Side-chain swaps in an antibody against PurS

The starting design was a 225-residue antibody Fv modelled against PurS, a subunit of bacterial phosphoribosylformylglycinamidine synthase. All structures and binding effects here were computed rather than measured.

Target sequence: MKAYVYVSLKKSVLDPQGKTIHGALNKMGYKGLADVRQGKYFEIQLDGLNHDQAKAEVERAAKEVLTNPVIEEYRYSIEE

Starting design: VH: QITLKESGPTLVKPTQTLTLTCTFSGFGIVLNNDLDSWIRQPPGKALEWLASIFLSGIENYNPSLKSRLTVTKDTSKNQVVLTMTNMDPVDTATYYCARQVPGGIEYWGQGTLVTVSS VL: DIQMTQSPSSLSTSVGDRVTITCRASQDIDTYLAWYQQKPGKAPKLLIYDASRLQSGVASRFSGSGSGTDFTFTISSLQPEDVATYFCQQLDGLPLTFGQGTKLEIK

Backbone model:
Amino acid sequence: MKAYVYVSLKKSVLDPQGKTIHGALNKMGYKGLADVRQGKYFEIQLDGLNHDQAKAEVERAAKEVLTNPVIEEYRYSIEE
Amino acid sequence: QITLKESGPTLVKPTQTLTLTCTFSGFGIVLNNDLDSWIRQPPGKALEWLASIFLSGIENYNPSLKSRLTVTKDTSKNQVVLTMTNMDPVDTATYYCARQVPGGIEYWGQGTLVTVSS
Amino acid sequence: DIQMTQSPSSLSTSVGDRVTITCRASQDIDTYLAWYQQKPGKAPKLLIYDASRLQSGVASRFSGSGSGTDFTFTISSLQPEDVATYFCQQLDGLPLTFGQGTKLEIK
């Protein structure tokens, strides 16, 4: 069983690197790209948990360790 | 254990620029989602956040003070530097550097009192 | 901006008493709230994180509860060494914002 935790900056937080990438894409002639923001994700191998237990552990890890809620937000998925 | 120490002038004249350095020392687990912050406390008053810098270099500023603040990070020296321009007597406060982890500000420097007067 | 309103501003009570301090957030912050103790001339010390979780090395007489907008900090039995100012802080976004503090004294 495997989980993915996707972490991105909150919309209100300035992303200078995303802004730089967006500017570069515009200069290269890409069109219709209104904004670019980058994020990260974590791949978590899960052993010995049922689906409800896995959900609880992944949510706790994301909230308490993997995400700084002051500037970041997360979403997750669990795959068999 | 990680420790933080603020260094810089303790007396500044009005209109001058304040530069404070936070030096991190010791050993500990550093996560890439930690947020290093400058926070001040005027005597007898509430804490006020000034600026933060994320490990990736993303800078955030208190909007009411943004035109006066610059925060930078030197990972090779384990330092975070705050520059605050056009100091005024109302800026007299204890200035803290701090490392905020997802749960809260777990690590604080001892603080440095900066007095702004003629 | 998320404003934190803390009450009472000061409290004077006896050793052994239960102490209750409240914080209210101007918007839903889930459980993203921390409580700090600050003694005169010292930096704040983190006591409670995620609204209700006790920081390592902190005495069990300290506790926190709440979610959303209303949060409570409790000292179950006040000790002489607990004389300090206590602050809440939201961790749901920037700017970082703090309660104005509760000065706790012993009669």

Numbering runs sequentially along each chain and follows no antibody scheme. Antibody residues are marked heavy or light, and all others are the target's.

The Fv sat across the end of a target helix, K63 to L66, and the following loop, T67 to I71. Heavy N33 and heavy Q100 hydrogen-bonded to N68, while heavy P102 lay where helix meets loop. Leucines from CDR-L3 gathered around V70, and heavy F54 rested on I71 and E72. The light chain also formed salt bridges with K10, K63 and E64. This design was the first running best, the standard for judging each mutant.

1. Light L94I reshaped a CDR-L3 leucine that lay against V70 and I71. With this swap, predicted affinity fell, and the leucine stayed. The mutant had no reliable pose, so it is only a guess that isoleucine's branch, nearer the backbone, fitted less well.

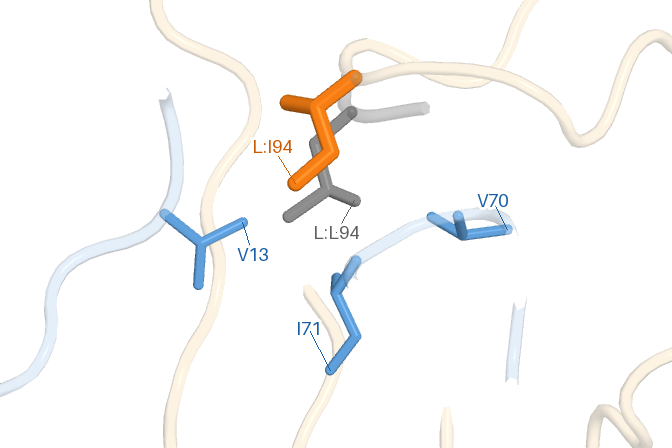
Light L94I near V13, V70 and I71, with the old side chain gray, the new one orange and target residues blue. In every panel, a dashed line is a polar contact in that particular model; the text goes by what most predictions agree on, which may be fewer bonds.

2. Heavy L35Y put an aromatic ring in CDR-H1, where leucine had grazed N68, V70 and I71. The running best remained the better predicted binder. The mutant's placement was uncertain, though tyrosine may have been too large for the space beside the loop.

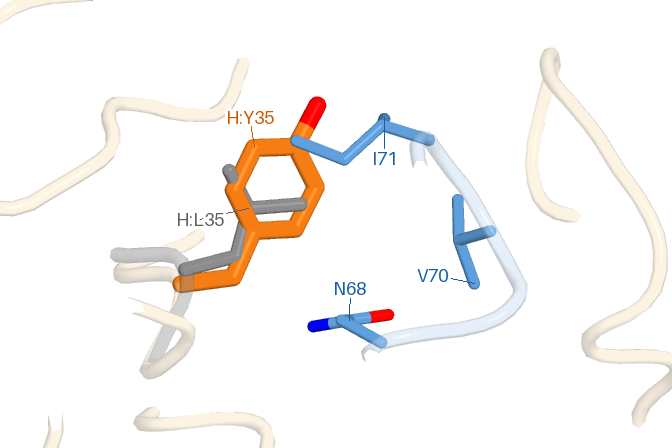
Heavy L35Y beside target N68, V70 and I71.

3. Heavy P102N replaced the CDR-H3 proline nestled against E64, V65, T67 and N68. In the modelled complex, this mutant bound less favorably than the running best and was dropped. No dependable pose emerged, but a polar amide may be a poor substitute for that compact, nonpolar ring.

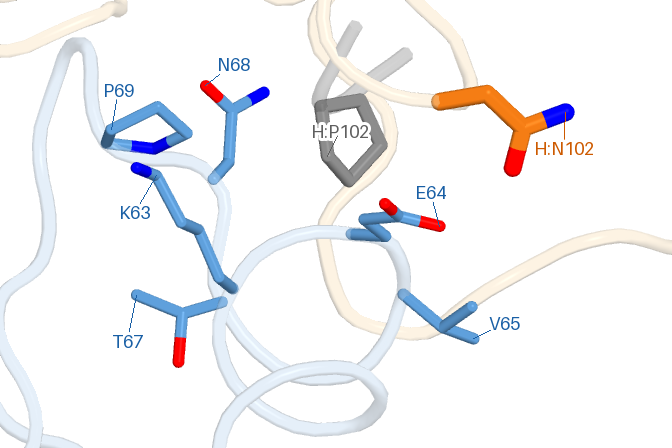
Heavy P102N laid onto the earlier design's pose, with target K63 through P69.

4. Heavy I58M, Q100T and P102R came together. The CDR-H2 isoleucine had touched L9 and P16, the glutamine had bonded to N68, and the proline had covered the helix end. The trio made predicted binding weaker and was discarded. With no trustworthy pose and three simultaneous changes, no single swap could be blamed.

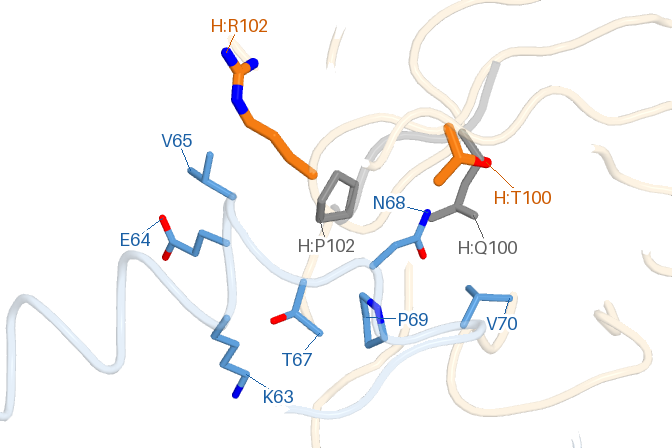
Heavy P102R and Q100T laid onto the earlier design's pose, with target K63 through P69.

5. Heavy N60F changed a CDR-H2 asparagine that had no lasting contact with the target. This mutant was predicted to bind far more tightly and became the running best. The new ring settled against V13 and I71, probably burying a hydrophobic patch between two target loops that asparagine had left uncovered.

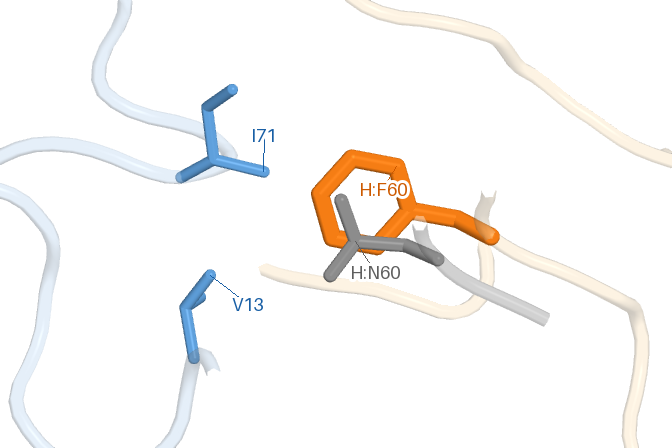
Heavy N60F with target V13 and I71.

6. Heavy N33S shortened a CDR-H1 residue that hydrogen-bonded to the backbone of V65 and L66 and, through its own backbone, to N68. Computed affinity fell, so asparagine stayed. Serine kept the L66 and N68 bonds and added bonds to K40 and E72, but the V65 bond disappeared, as did the salt bridge from light D92 to K10. The gains apparently did not cover the losses.

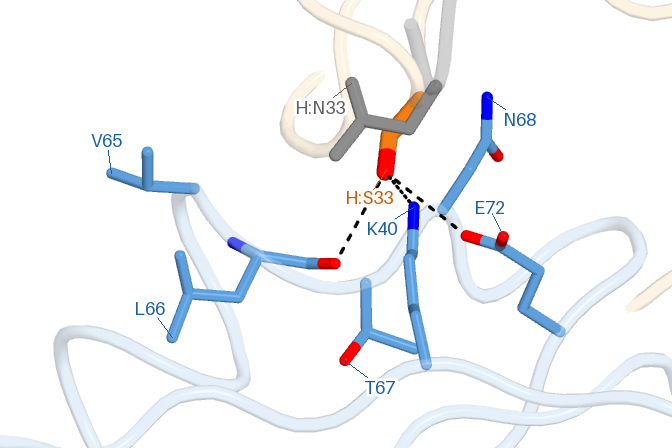
Heavy N33S among target K40, V65, L66, N68 and E72.

7. Light D30E lengthened a CDR-L1 acid that was paired with K63. The mutant roughly matched the running best in predicted binding and was not adopted. Glutamate held no persistent contact, suggesting that this salt bridge mattered little, perhaps because K63 had other light-chain partners.

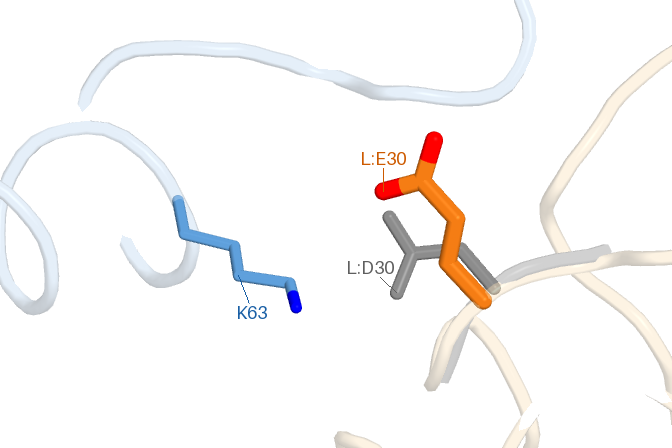
Light D30E and target K63.

8. Heavy Q100S trimmed the CDR-H3 glutamine that hydrogen-bonded to N68. In the modelled complex, it bound far less favorably than the running best and was set aside. Its pose was unresolved, but serine is plausibly too short to reach N68.

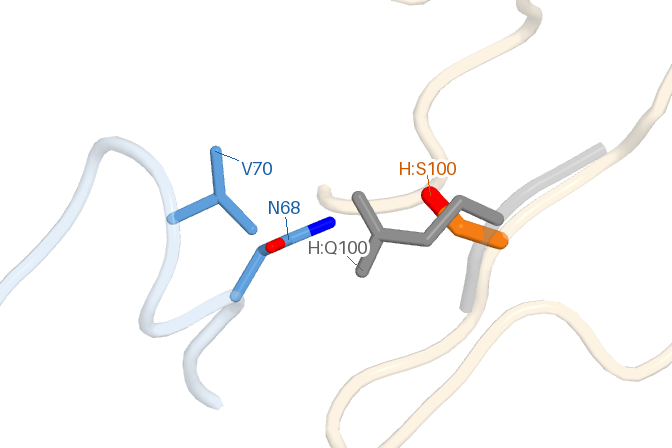
Heavy Q100S near target N68 and V70.

9. Heavy Q100D put an acid in place of the same partner of N68. This made predicted binding much weaker, and glutamine stayed. Again there was no reliable pose. Aspartate is also short and cannot donate a hydrogen bond when charged, so glutamine's reach and neutral amide may both have mattered.

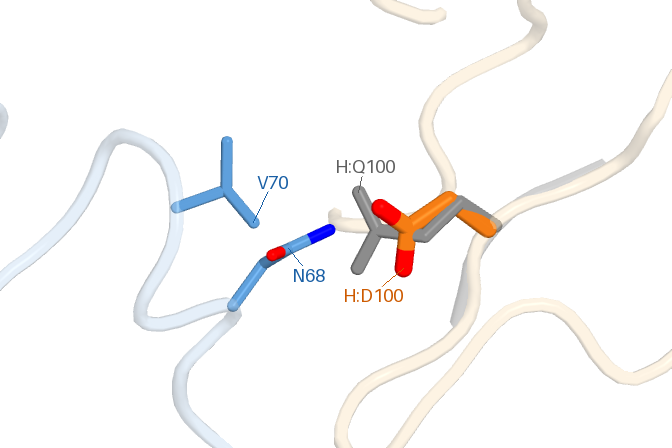
Heavy Q100D near target N68 and V70.

10. Heavy F54L removed a CDR-H2 ring that, in the running best, leaned on I71. The mutant was predicted to bind about as tightly, leaving the running best unchanged. Leucine still covered I71, while heavy N33 gained packing against N68 and a hydrogen bond to E72. A nonpolar side chain seemed sufficient here, aromatic or not.

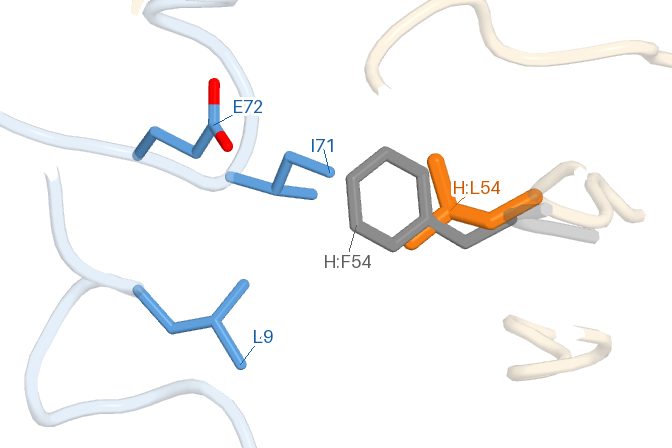
Heavy F54L with target L9, I71 and E72.

11. Heavy G103R added a long, positive side chain to CDR-H3, where glycine had only brushed E64. With it, predicted affinity rose, and the mutant became the running best. Arginine lay along E64 and formed a salt bridge with it, which likely outweighed any repulsion from nearby R60.

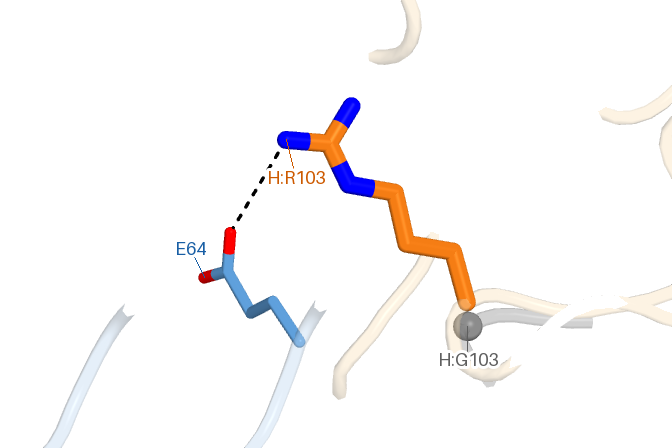
Heavy G103R and target E64.

12. Heavy N32D, F54L and I58Q were combined. The CDR-H1 asparagine had skimmed K40, the phenylalanine had touched I71, and the isoleucine had rested on P16. The mutant outperformed the running best in predicted binding, and all three swaps were carried forward. Aspartate formed a salt bridge with K40, leucine held I71, and glutamine kept P16 while hydrogen-bonding to the backbone of L14. Heavy N33 traded its V65 bond for one to E72 and packed against N68. Since heavy F54L alone had been about neutral, the new polar contacts are the likelier explanation, though neither of the other swaps was tested alone.

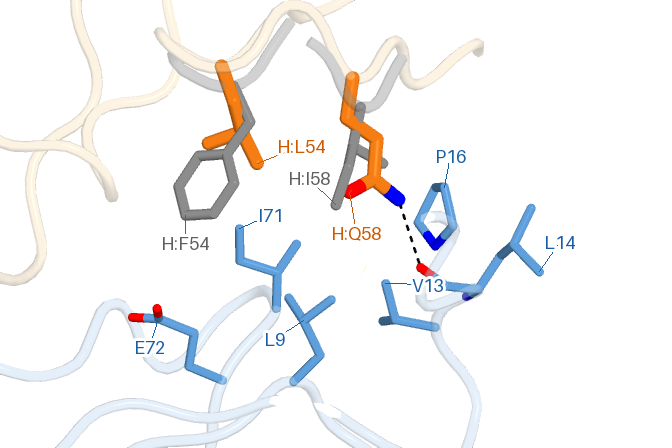
Heavy I58Q and F54L with target L9, V13, L14, P16, I71 and E72.

13. Heavy P102Y put a large ring where proline met E64, V65, T67 and N68. In the computed complex, the mutant bound far less favorably and was dropped. Tyrosine kept only E64 and V65. Heavy R103 also lost its packing and salt bridge with E64, and light D50 stopped packing against K63, as though the extra bulk had pried its neighbors off the helix.

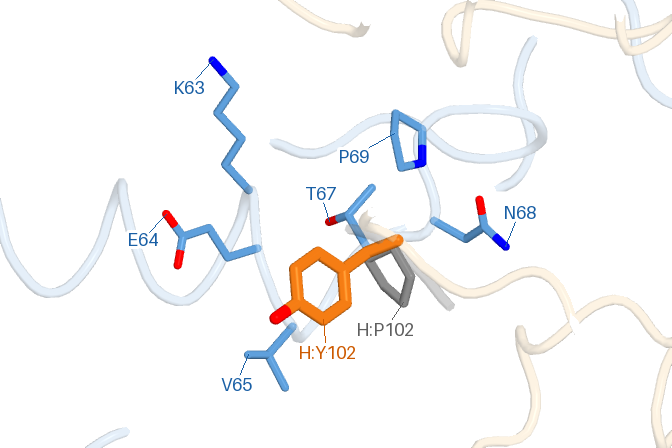
Heavy P102Y alongside target K63 through P69.

14. Heavy N33L, heavy R103Y and light Y32D arrived together. The asparagine had bonded to L66, N68 and E72, the arginine had paired with E64, and the CDR-L1 tyrosine had covered K63 and P69. The set made predicted binding much weaker and was not kept. Leucine touched T67 and retained the backbone bond to N68 but lost the L66 and E72 bonds, while the new tyrosine hardly reached E64. Light D32 kept P69 and, along with light D30, gained a salt bridge to K63, whereas light D92 lost its bridge to K10. Extra charge around K63 seemingly could not offset the losses, though each swap's share is unknown.

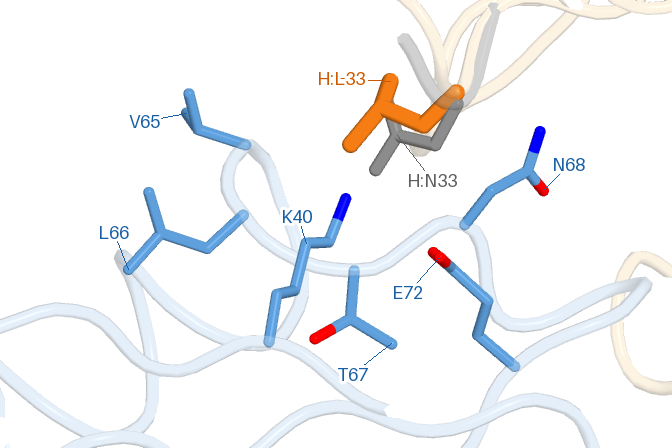
Heavy N33L among target K40, L66, T67, N68 and E72.

15. Light G93M added a side chain in CDR-L3, where glycine had faint contact with K10, P69 and V70. The mutant was predicted to bind about as tightly as the running best, which stood. Methionine merely grazed K10 and V70, and V70 lost its packing with heavy L35 and its backbone bond with light L91. The contacts do not explain why those losses cost so little.

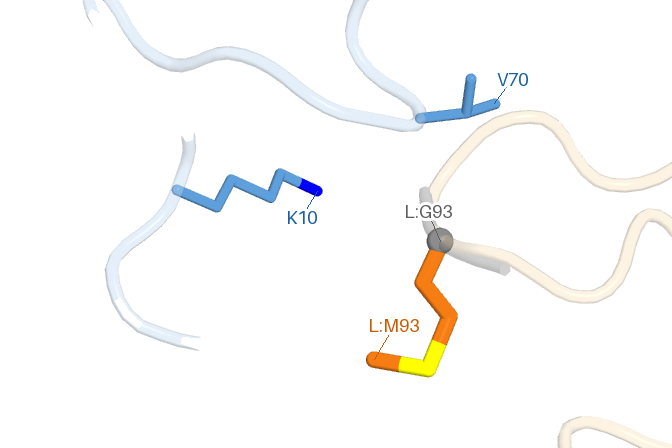
Light G93M near target K10 and V70.

16. Heavy P102A left just a methyl group where proline touched E64, V65, T67 and N68. Predicted affinity stayed about where it was, and proline was retained. Like tyrosine, alanine contacted only E64 and V65, but it left its neighbors' contacts intact. Together with the asparagine result, this suggests that being small and nonpolar mattered more than the proline ring itself.

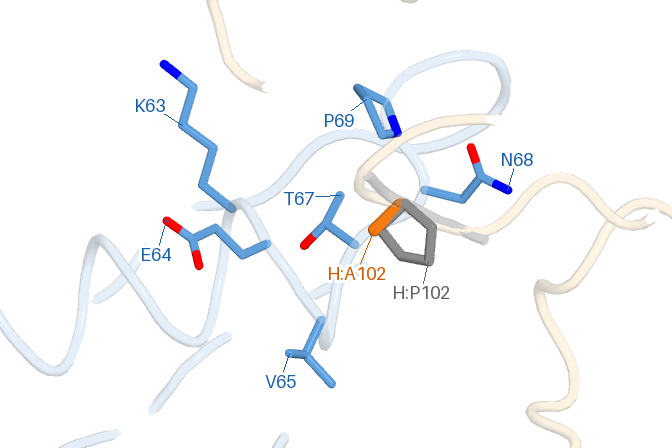
Heavy P102A alongside target K63 through P69.

17. Heavy Q58I, Q100L and P102A replaced the glutamine at L14 and P16, the glutamine bonded to N68, and the proline at the helix end. The running best remained the better predicted binder. Isoleucine kept P16 without the L14 bond, leucine touched V70 and bonded to N68 through its backbone, and alanine met E64 and V65. Heavy R103 lost its salt bridge to E64. Because alanine alone was tolerated, losing one or both glutamines was the likelier cost.

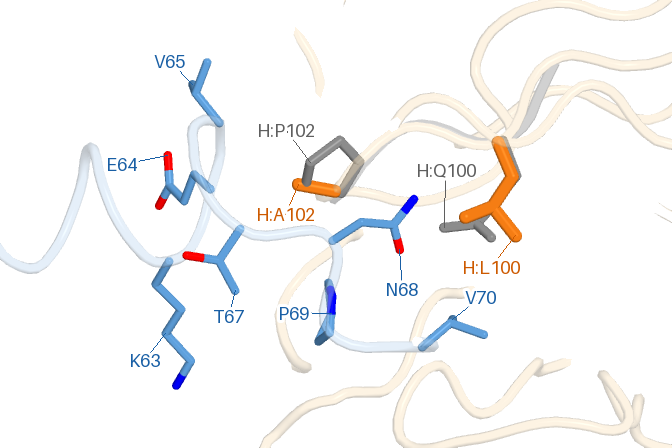
Heavy P102A and Q100L with target K63 through V70.

The best design overall was mutant 12, carrying heavy N32D, F54L, I58Q, N60F and G103R with an unchanged light chain. Its interface was modelled with confidence, and its predicted binding was far better than the starting design's.

Final design: VH: QITLKESGPTLVKPTQTLTLTCTFSGFGIVLDNDLDSWIRQPPGKALEWLASILLSGQEFYNPSLKSRLTVTKDTSKNQVVLTMTNMDPVDTATYYCARQVPRGIEYWGQGTLVTVSS VL: DIQMTQSPSSLSTSVGDRVTITCRASQDIDTYLAWYQQKPGKAPKLLIYDASRLQSGVASRFSGSGSGTDFTFTISSLQPEDVATYFCQQLDGLPLTFGQGTKLEIK

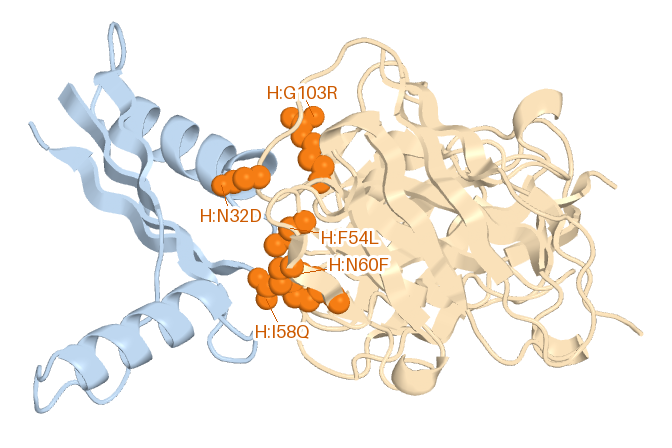
The whole final complex, with the target pale blue, the binder pale orange and side chains that differ from the start as orange spheres.

The predictions favor a binder that covers the target's V13, V70 and I71 with nonpolar side chains. Phenylalanine at heavy 60 gave the clearest gain, alongside leucines at heavy 35, light 94 and light 96, and either leucine or phenylalanine at heavy 54. Around N68 they favor neutral amides, with asparagine at heavy 33 and especially glutamine at heavy 100. At the helix end, they favor proline or alanine at heavy 102, with arginine at heavy 103 to meet E64. Aspartate at heavy 32 facing K40 and glutamine at heavy 58 facing the L14 backbone also look useful, though they were favored only in combination.

The swaps to avoid, by these predictions, are short polar replacements at heavy 33 or 100, bulky or polar ones at heavy 102, tyrosine at heavy 35 and isoleucine at light 94. A new hydrogen bond or salt bridge is best judged together with whatever the rest of the interface gives up.